Tuning a minibinder against a Pseudomonas NTF2 fold immunity protein

A leucine on a loop is the landmark of this site, with binder side chains gathered around it. It belongs to the target, an NTF2 fold immunity protein domain-containing protein from Pseudomonas. All structures here are predicted, and every effect on binding is computed from them rather than measured.

Target sequence: MAQNSKTKSGTALSEEVVERSFRDFSTALCNWELWFYKHKRAMRDVENDSSDADERAHAELLAIFSAHVTRKGRNYDKLENLVCSVHPEYEFEHNSVKLEISSQKKATVIYKKKHGLAQTYRLTFSIADNACKIQKREFQDDDKWRTTYI

Starting 94-residue minibinder: GSGKIDIEVDVDEKAGTATLKATKRDLKKFFKQHPEYQVYLEKALKKEGKDSSILKEIAEAKENEDEIVTIELLAEYMEPILEDFEDFIRERRR

Computed backbone of the complex, before any changes:
Amino acid sequence: MAQNSKTKSGTALSEEVVERSFRDFSTALCNWELWFYKHKRAMRDVENDSSDADERAHAELLAIFSAHVTRKGRNYDKLENLVCSVHPEYEFEHNSVKLEISSQKKATVIYKKKHGLAQTYRLTFSIADNACKIQKREFQDDDKWRTTYI
Amino acid sequence: GSGKIDIEVDVDEKAGTATLKATKRDLKKFFKQHPEYQVYLEKALKKEGKDSSILKEIAEAKENEDEIVTIELLAEYMEPILEDFEDFIRERRR
Repeated sequence: MAQNSKTKSGTALSEEVVERSFRDFSTALCNWELWFYKHKRAMRDVENDSSDADERAHAELLAIFSAHVTRKGRNYDKLENLVCSVHPEYEFEHNSVKLEISSQKKATVIYKKKHGLAQTYRLTFSIADNACKIQKREFQDDDKWRTTYI
Repeated sequence: GSGKIDIEVDVDEKAGTATLKATKRDLKKFFKQHPEYQVYLEKALKKEGKDSSILKEIAEAKENEDEIVTIELLAEYMEPILEDFEDFIRERRR
């Protein structure tokens, strides 16, 4: 049987590709933040500062962003002021996740954050560097979407 | 460092209130980085019958940026911010 004229490609978005990218990114961020939070709290931040742990946190977050986030605009500005808390930013209500493919090169994932300010967010995915990457994050302000940090 | 945002929140458990204190400069920077929290605080102020336009004035301020600004709300409205920014917001309870 002849092989399909279409072979696996990293140039088009599918629900499977986008869902995997969303899950991989959110899992990596949650693990990173849980580790960083526990370390920071154990140190009481008083002893802190430019320690080896902060250097590692920065390098690891940069690696996650490089794999999953485009360098468009100020997407990487989060790296300038590392933030962590008792609840990771990318913990979400599982039944709230809604994925929509708008074209072969653009998709969105809407989710509701589980803790803290439980806003509804939207991630826009696009093709960058022949991979599915996050282009921006928005929060829902009533009937509008407004850009915030990833 | 001079680029680090410095915000303090003092929770008065007897009164059930919380007071956020920061310079205008730091609050402007915080809202620029986290606009959903500016929107949230504006809505919380409105629910308490307080002037919410002050947050917009702070975000656009060009003078007296070293001035300390205080924002008082019922403690329940401040908790999401304390949870989300525990690492760099200095919390005090009494």

That leucine is Leu117, and the binder's Tyr37, Tyr40 and Pro80 rest against it. Binder helix 2 also covers target Phe139, while a loop after helix 4 runs past target Val83 and Cys84. Each round makes swaps in the template, meaning the best binder so far.

Round 1 is E36S+Y40W, and predicted affinity drops sharply. In the template, Glu36 hydrogen bonds to target Tyr121 and Thr148, and Tyr40 leans on the leucine. The variant cannot be placed reliably, so there are no new contacts to inspect. Serine may be too short for those bonds, or tryptophan too bulky.

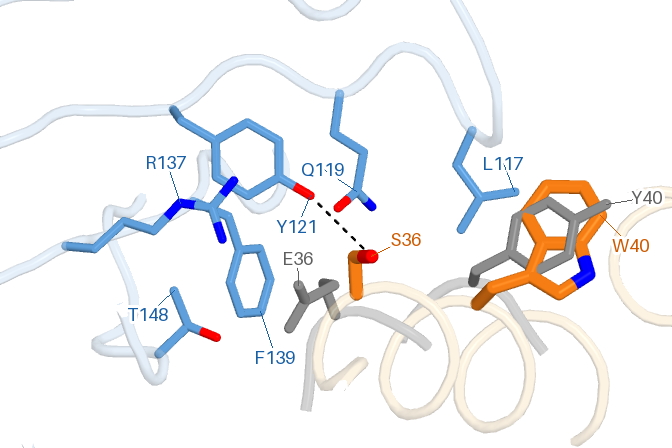
E36S+Y40W near target Leu117, Tyr121 and Thr148, with old side chains gray, new ones orange and target residues blue. In every panel, a dashed line is a polar contact in that particular model; the text goes by what most predictions agree on, which may be fewer bonds.

Round 2, E36A+Y40F, models far worse than the template, again without a dependable pose. Phenylalanine keeps the ring of Tyr40, whereas alanine removes the hydrogen-bonding carboxylate of Glu36. That makes E36A the likelier culprit, though neither swap is tested alone.

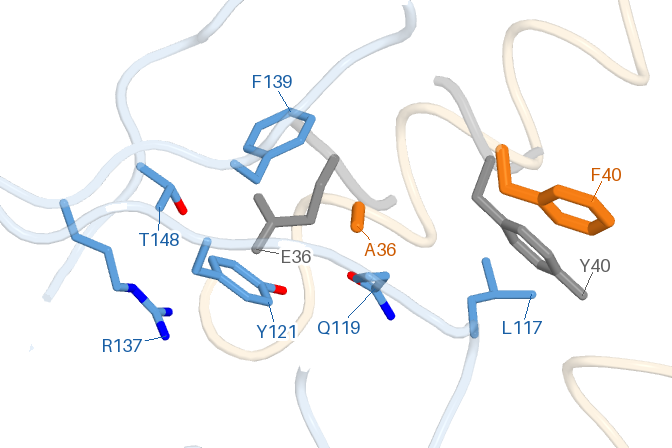
E36A+Y40F near target Leu117, Tyr121 and Thr148.

According to the model, Q33K+V39A in round 3 decreases binding. Lys33 touches target Tyr149 as glutamine did, but Ala39 keeps only target Phe139, where valine also reached Asp141. Binder Glu36 loses some packing and Tyr37 its hydrogen bond to target Lys113, suggesting that helix 2 sits less snugly.

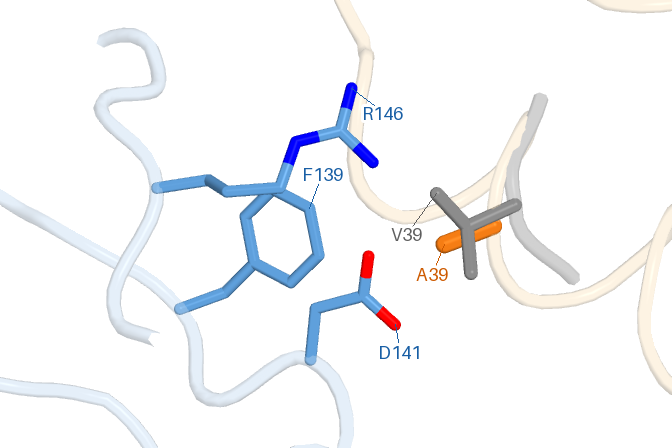
V39A beside target Phe139, Asp141 and Arg146.

With E36R+E86R in round 4, expected affinity falls steeply, and no trustworthy pose emerges. Both glutamates were hydrogen bonded, Glu86 to the target's own Tyr37. Arginine reverses the charge and replaces an acceptor with a donor, which could upset either spot.

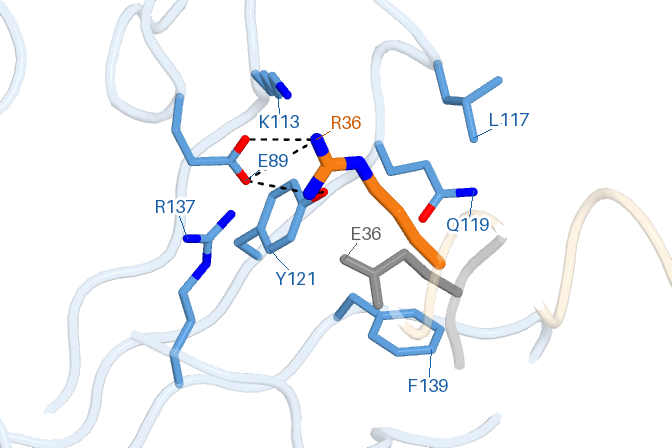
E36R among target Glu89, Lys113, Tyr121 and Arg137.

Round 5 brings Y40E+D87W, and predicted affinity goes down. Glu40 still touches target Leu117 and adds a hydrogen bond to Gln119. Binder residue 87 leaves target Cys84 for Lys40 and Arg44. The new contacts may not repay putting a charge where an aromatic ring covered leucine.

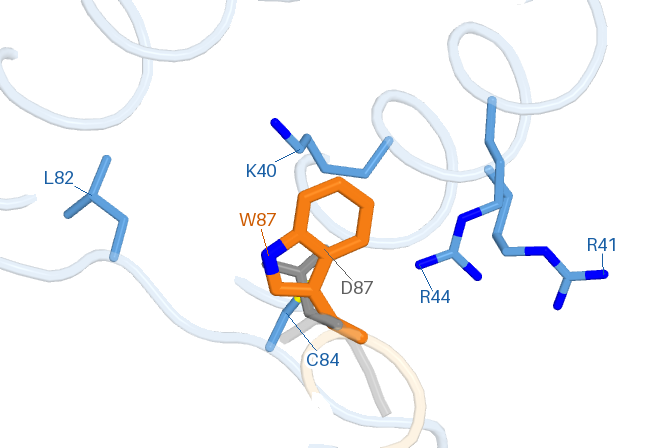
D87W with target Lys40, Arg44 and Cys84.

Round 6, V39L+E83D, is computed to be worse than the template. Leu39 keeps target Asp141 but loses Phe139. Glu83 reached the backbone of target Gly116, whereas the shorter Asp83 settles against Val86, and neighbouring binder Asp84 also loses contacts with the leucine's loop. Either loss could matter.

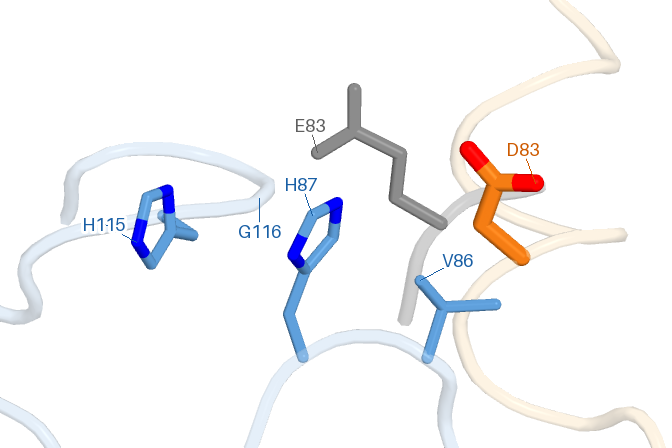
E83D with target Val86, His115 and Gly116.

In round 7, the model has Q33R+Y37E weakening binding greatly. Arg33 retains the contact with target Tyr149. Binder Tyr37 had bonded to target Lys113 and covered Leu117, but glutamate only grazes the leucine, and binder Pro80 comes off it too. Lost hydrophobic cover is a plausible cause.

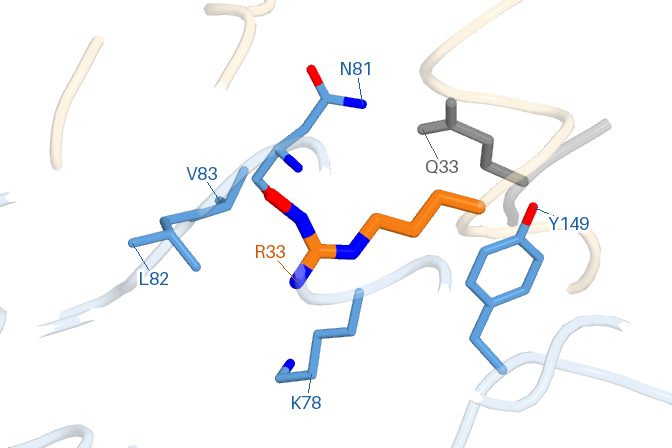
Q33R near target Lys78, Asn81 and Tyr149.

After Y37H+E83D in round 8, predicted affinity decreases sharply. His37 finds no lasting partner, and Asp83 engages target Ser85 instead of Gly116. The whole binder shifts, breaking the links from its Glu36 to target Tyr121 and from its Lys43 to target Asp142. Histidine may be too small and polar to stand in for tyrosine.

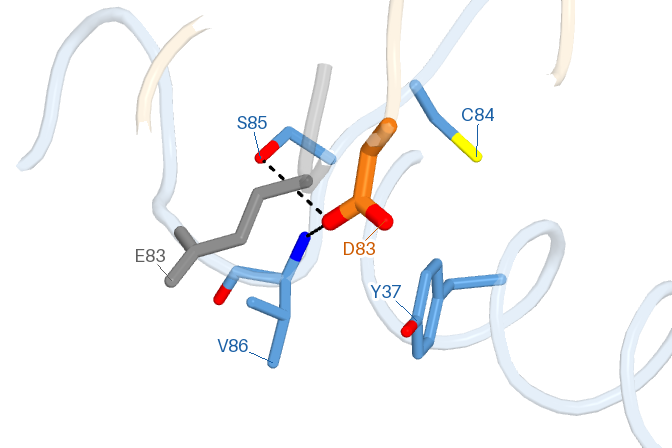
E83D near target Cys84, Ser85 and Val86, with the old binder laid onto the new pose.

Round 9 is Q33M+N64G, and modelled affinity declines. Met33 adds target Val83 to the existing Tyr149 contact, while binder position 64 has no steady partner before or after. Binder Glu36, Tyr37 and Glu83 lose contacts, for reasons the local changes do not reveal.

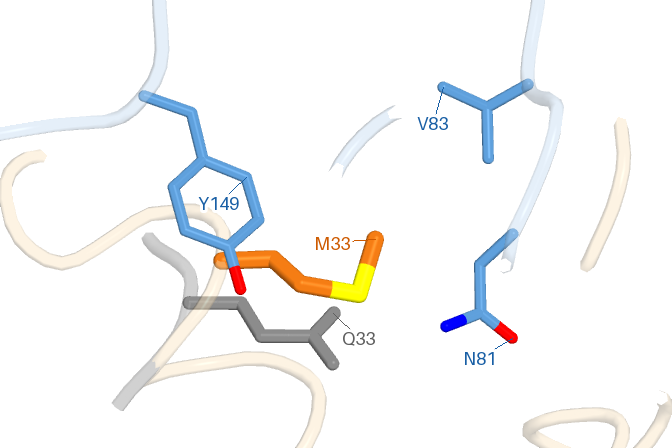
Q33M beside target Asn81, Val83 and Tyr149.

Round 10, Q33I+K43R, comes out far below the template in the prediction. Ile33 keeps target Tyr149 and adds Asn81, and Arg43 bridges to target Asp141 as well as Asp142. Those look like gains, but binder Glu36, Tyr37 and Val39 all shed contacts, so poorer seating of helix 2 may outweigh them.

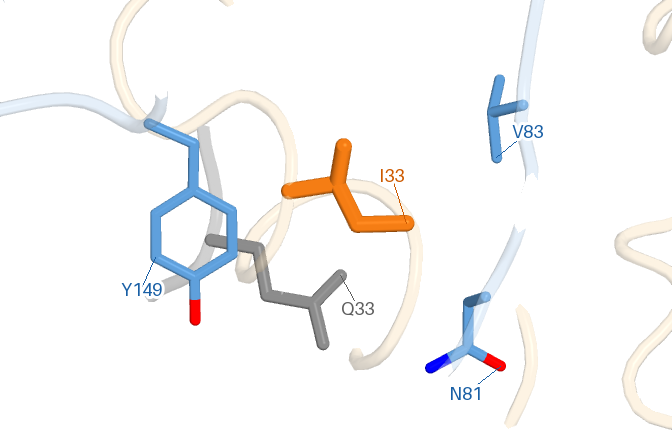
Q33I beside target Asn81, Val83 and Tyr149.

According to the model, K32R+Q33F in round 11 increases binding. Lys32 had no stable partner, but Arg32 forms a salt bridge with target Asp77, despite the nearby positive Arg74. Phe33 extends beyond target Tyr149 to Asp77, Lys78 and Asn81. The charge pair, the broad ring or both could be responsible, and this becomes the template.

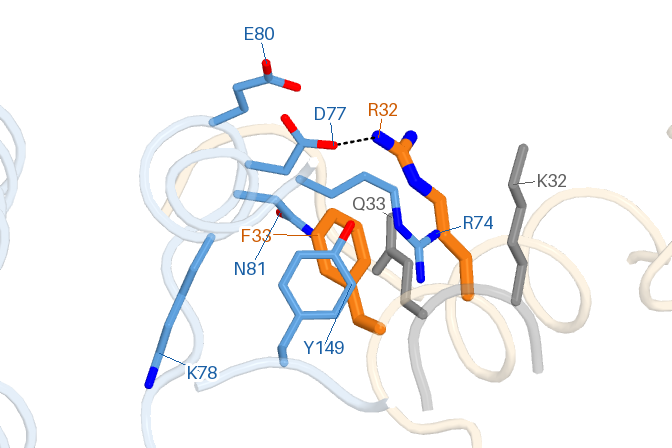
K32R+Q33F with target Arg74, Asp77, Lys78 and Tyr149.

With K4S+F85G in round 12, expected affinity rises. Ser4 just brushes target Asn81, where lysine had no steady contact. Binder Phe85 has by now lost its hold on target Val83, and Gly85 makes a backbone-to-backbone hydrogen bond with target Val86. Binder Asp87 pairs likewise with target Cys84, so glycine's flexibility may let the chains lie closer. The bond from binder Tyr37 to target Lys113 disappears, suggesting it is dispensable. Both swaps carry forward.

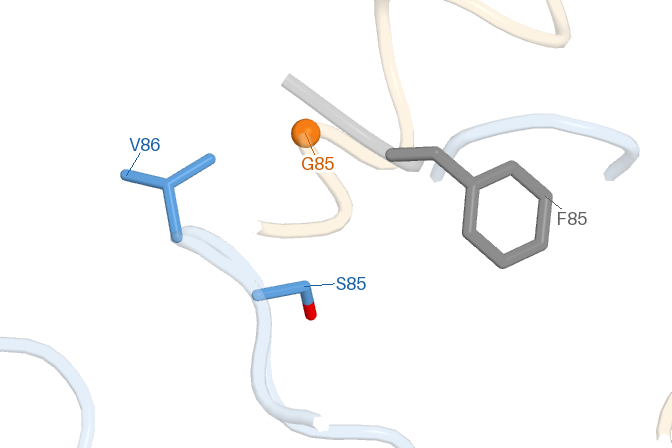
F85G alongside target Ser85 and Val86.

Round 13 is H34F+E86L, and predicted affinity goes up. Phe34 rests on target Val83, which histidine only skimmed. Glu86 sat near the like-charged target Glu89, whereas neutral Leu86 lies against Ser85. Binder Asp84 also gains backbone bonds to target Val86 and His87. Better nonpolar packing and less repulsion are both reasonable explanations, and the pair joins the template.

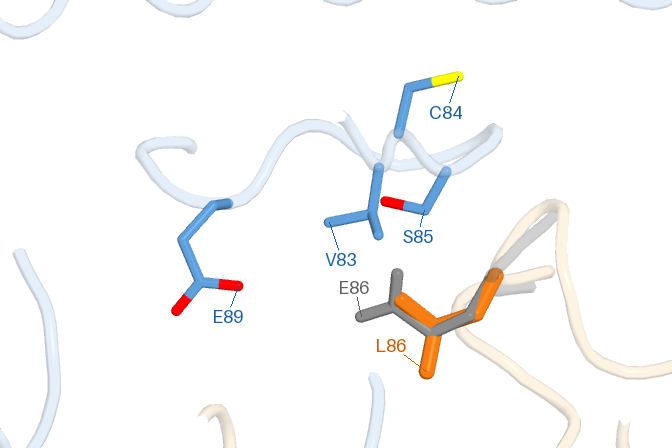
E86L near target Ser85 and Glu89.

Round 14, I81F+L86P, models worse than the template. Phe81 makes fuller contact with target Leu117 than isoleucine did, and Pro86 trades target Ser85 for Val83. However, binder Asp84 loses its newly gained backbone pairing. Proline's rigidity may distort the loop, though the larger ring could also displace it.

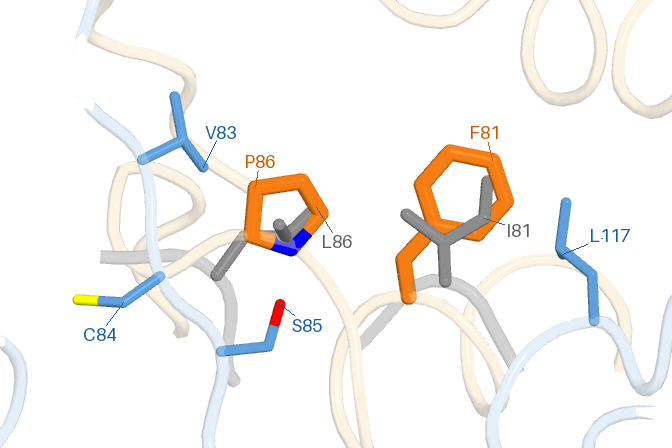
I81F+L86P with target Val83, Ser85 and Leu117.

In round 15, the model says A75L+G85F greatly reduces binding. Binder position 75 has no steady target contact either way. Phe85 touches target Val83 but gives up glycine's backbone bond to Val86, and binder Glu83 detaches from target His115 and Gly116. This echoes round 12, although an indirect effect of Leu75 remains possible.

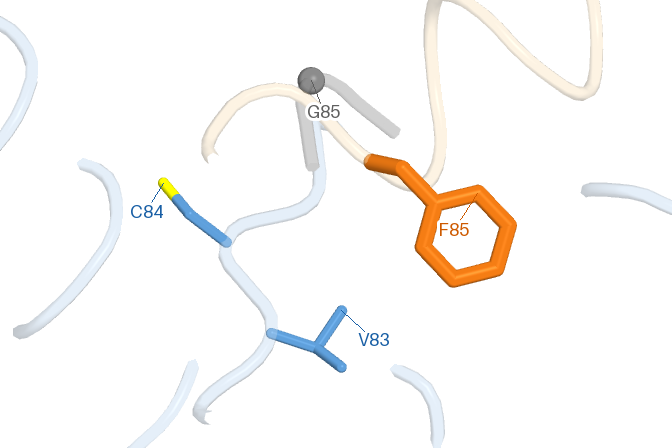
G85F near target Val83 and Cys84, with the old binder laid onto the new pose.

With F33R+K43R in round 16, predicted affinity roughly holds, and the template stays. Arg33 loses the ring's contact with target Asp77 but still lies on Tyr149 and the like-charged Lys78. Arg43 bridges the same target aspartates that Lys43 now reaches. Apparently position 33 need not be aromatic in this background.

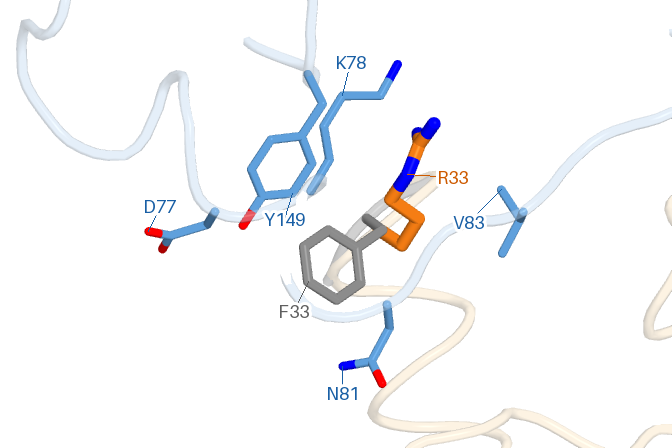
F33R among target Asp77, Lys78 and Tyr149.

Round 17 is F33Y+V39I, and computed affinity stays about the same. Tyr33 trades packing on target Asp77 for a hydrogen bond to Asn81. Ile39, branched like valine, keeps target Phe139 and adds Arg146. These conservative swaps seem tolerated, but neither is kept.

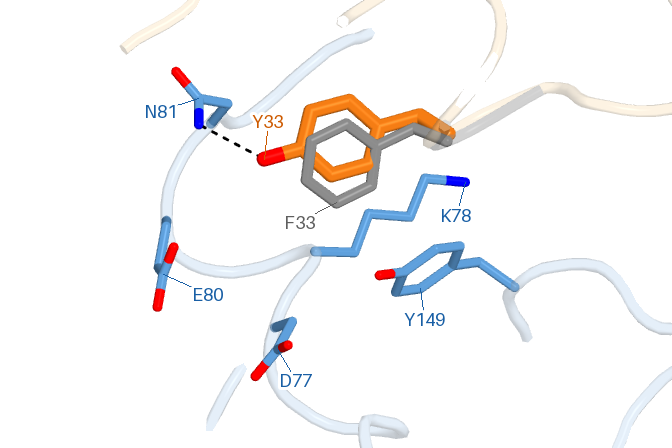
F33Y among target Lys78, Asn81 and Tyr149.

The best design is therefore the round 13 template, K4S+K32R+Q33F+H34F+F85G+E86L. It is predicted to bind far better than the start, with a confidently modelled interface.

Final sequence: GSGSIDIEVDVDEKAGTATLKATKRDLKKFFRFFPEYQVYLEKALKKEGKDSSILKEIAEAKENEDEIVTIELLAEYMEPILEDGLDFIRERRR

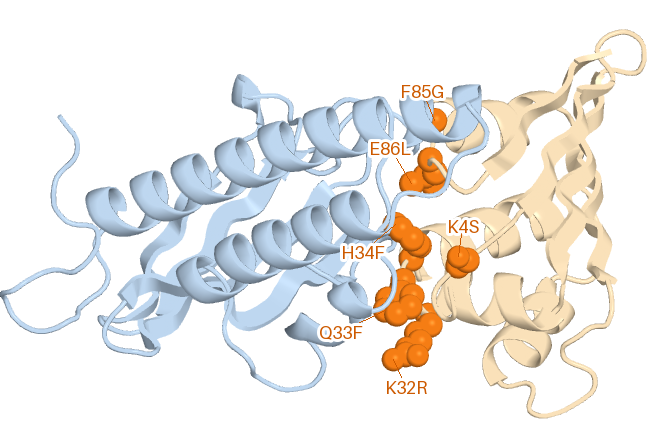
The final complex, with the target pale blue, the binder pale orange and side chains changed from the start as orange spheres.

So what does this target want? Because the swaps came in pairs, single-position preferences are inferences. On binder helix 2, the predictions favor Glu36 to accept hydrogen bonds from target Tyr121 and Thr148, and tyrosines at 37 and 40 to cover target Leu117. They also favor valine or isoleucine at 39 against target Phe139, and a positive residue at 43 facing target Asp141 and Asp142. Just before that helix, they favor Arg32 near target Asp77, a large side chain at 33 spanning target Lys78 and Tyr149, and Phe34 on target Val83.

Farther along the binder, the models favor Glu83 for its reach to target Gly116, then a loop that pairs backbone to backbone with target Cys84, Val86 and His87, with glycine at binder position 85 and an uncharged leucine at 86. They argue against replacing the binder's Glu36 or Tyr37, shortening Glu83, or putting bulk at 85 or proline at 86. An extra contact seldom helps predicted binding when it loosens helix 2 or that backbone pairing.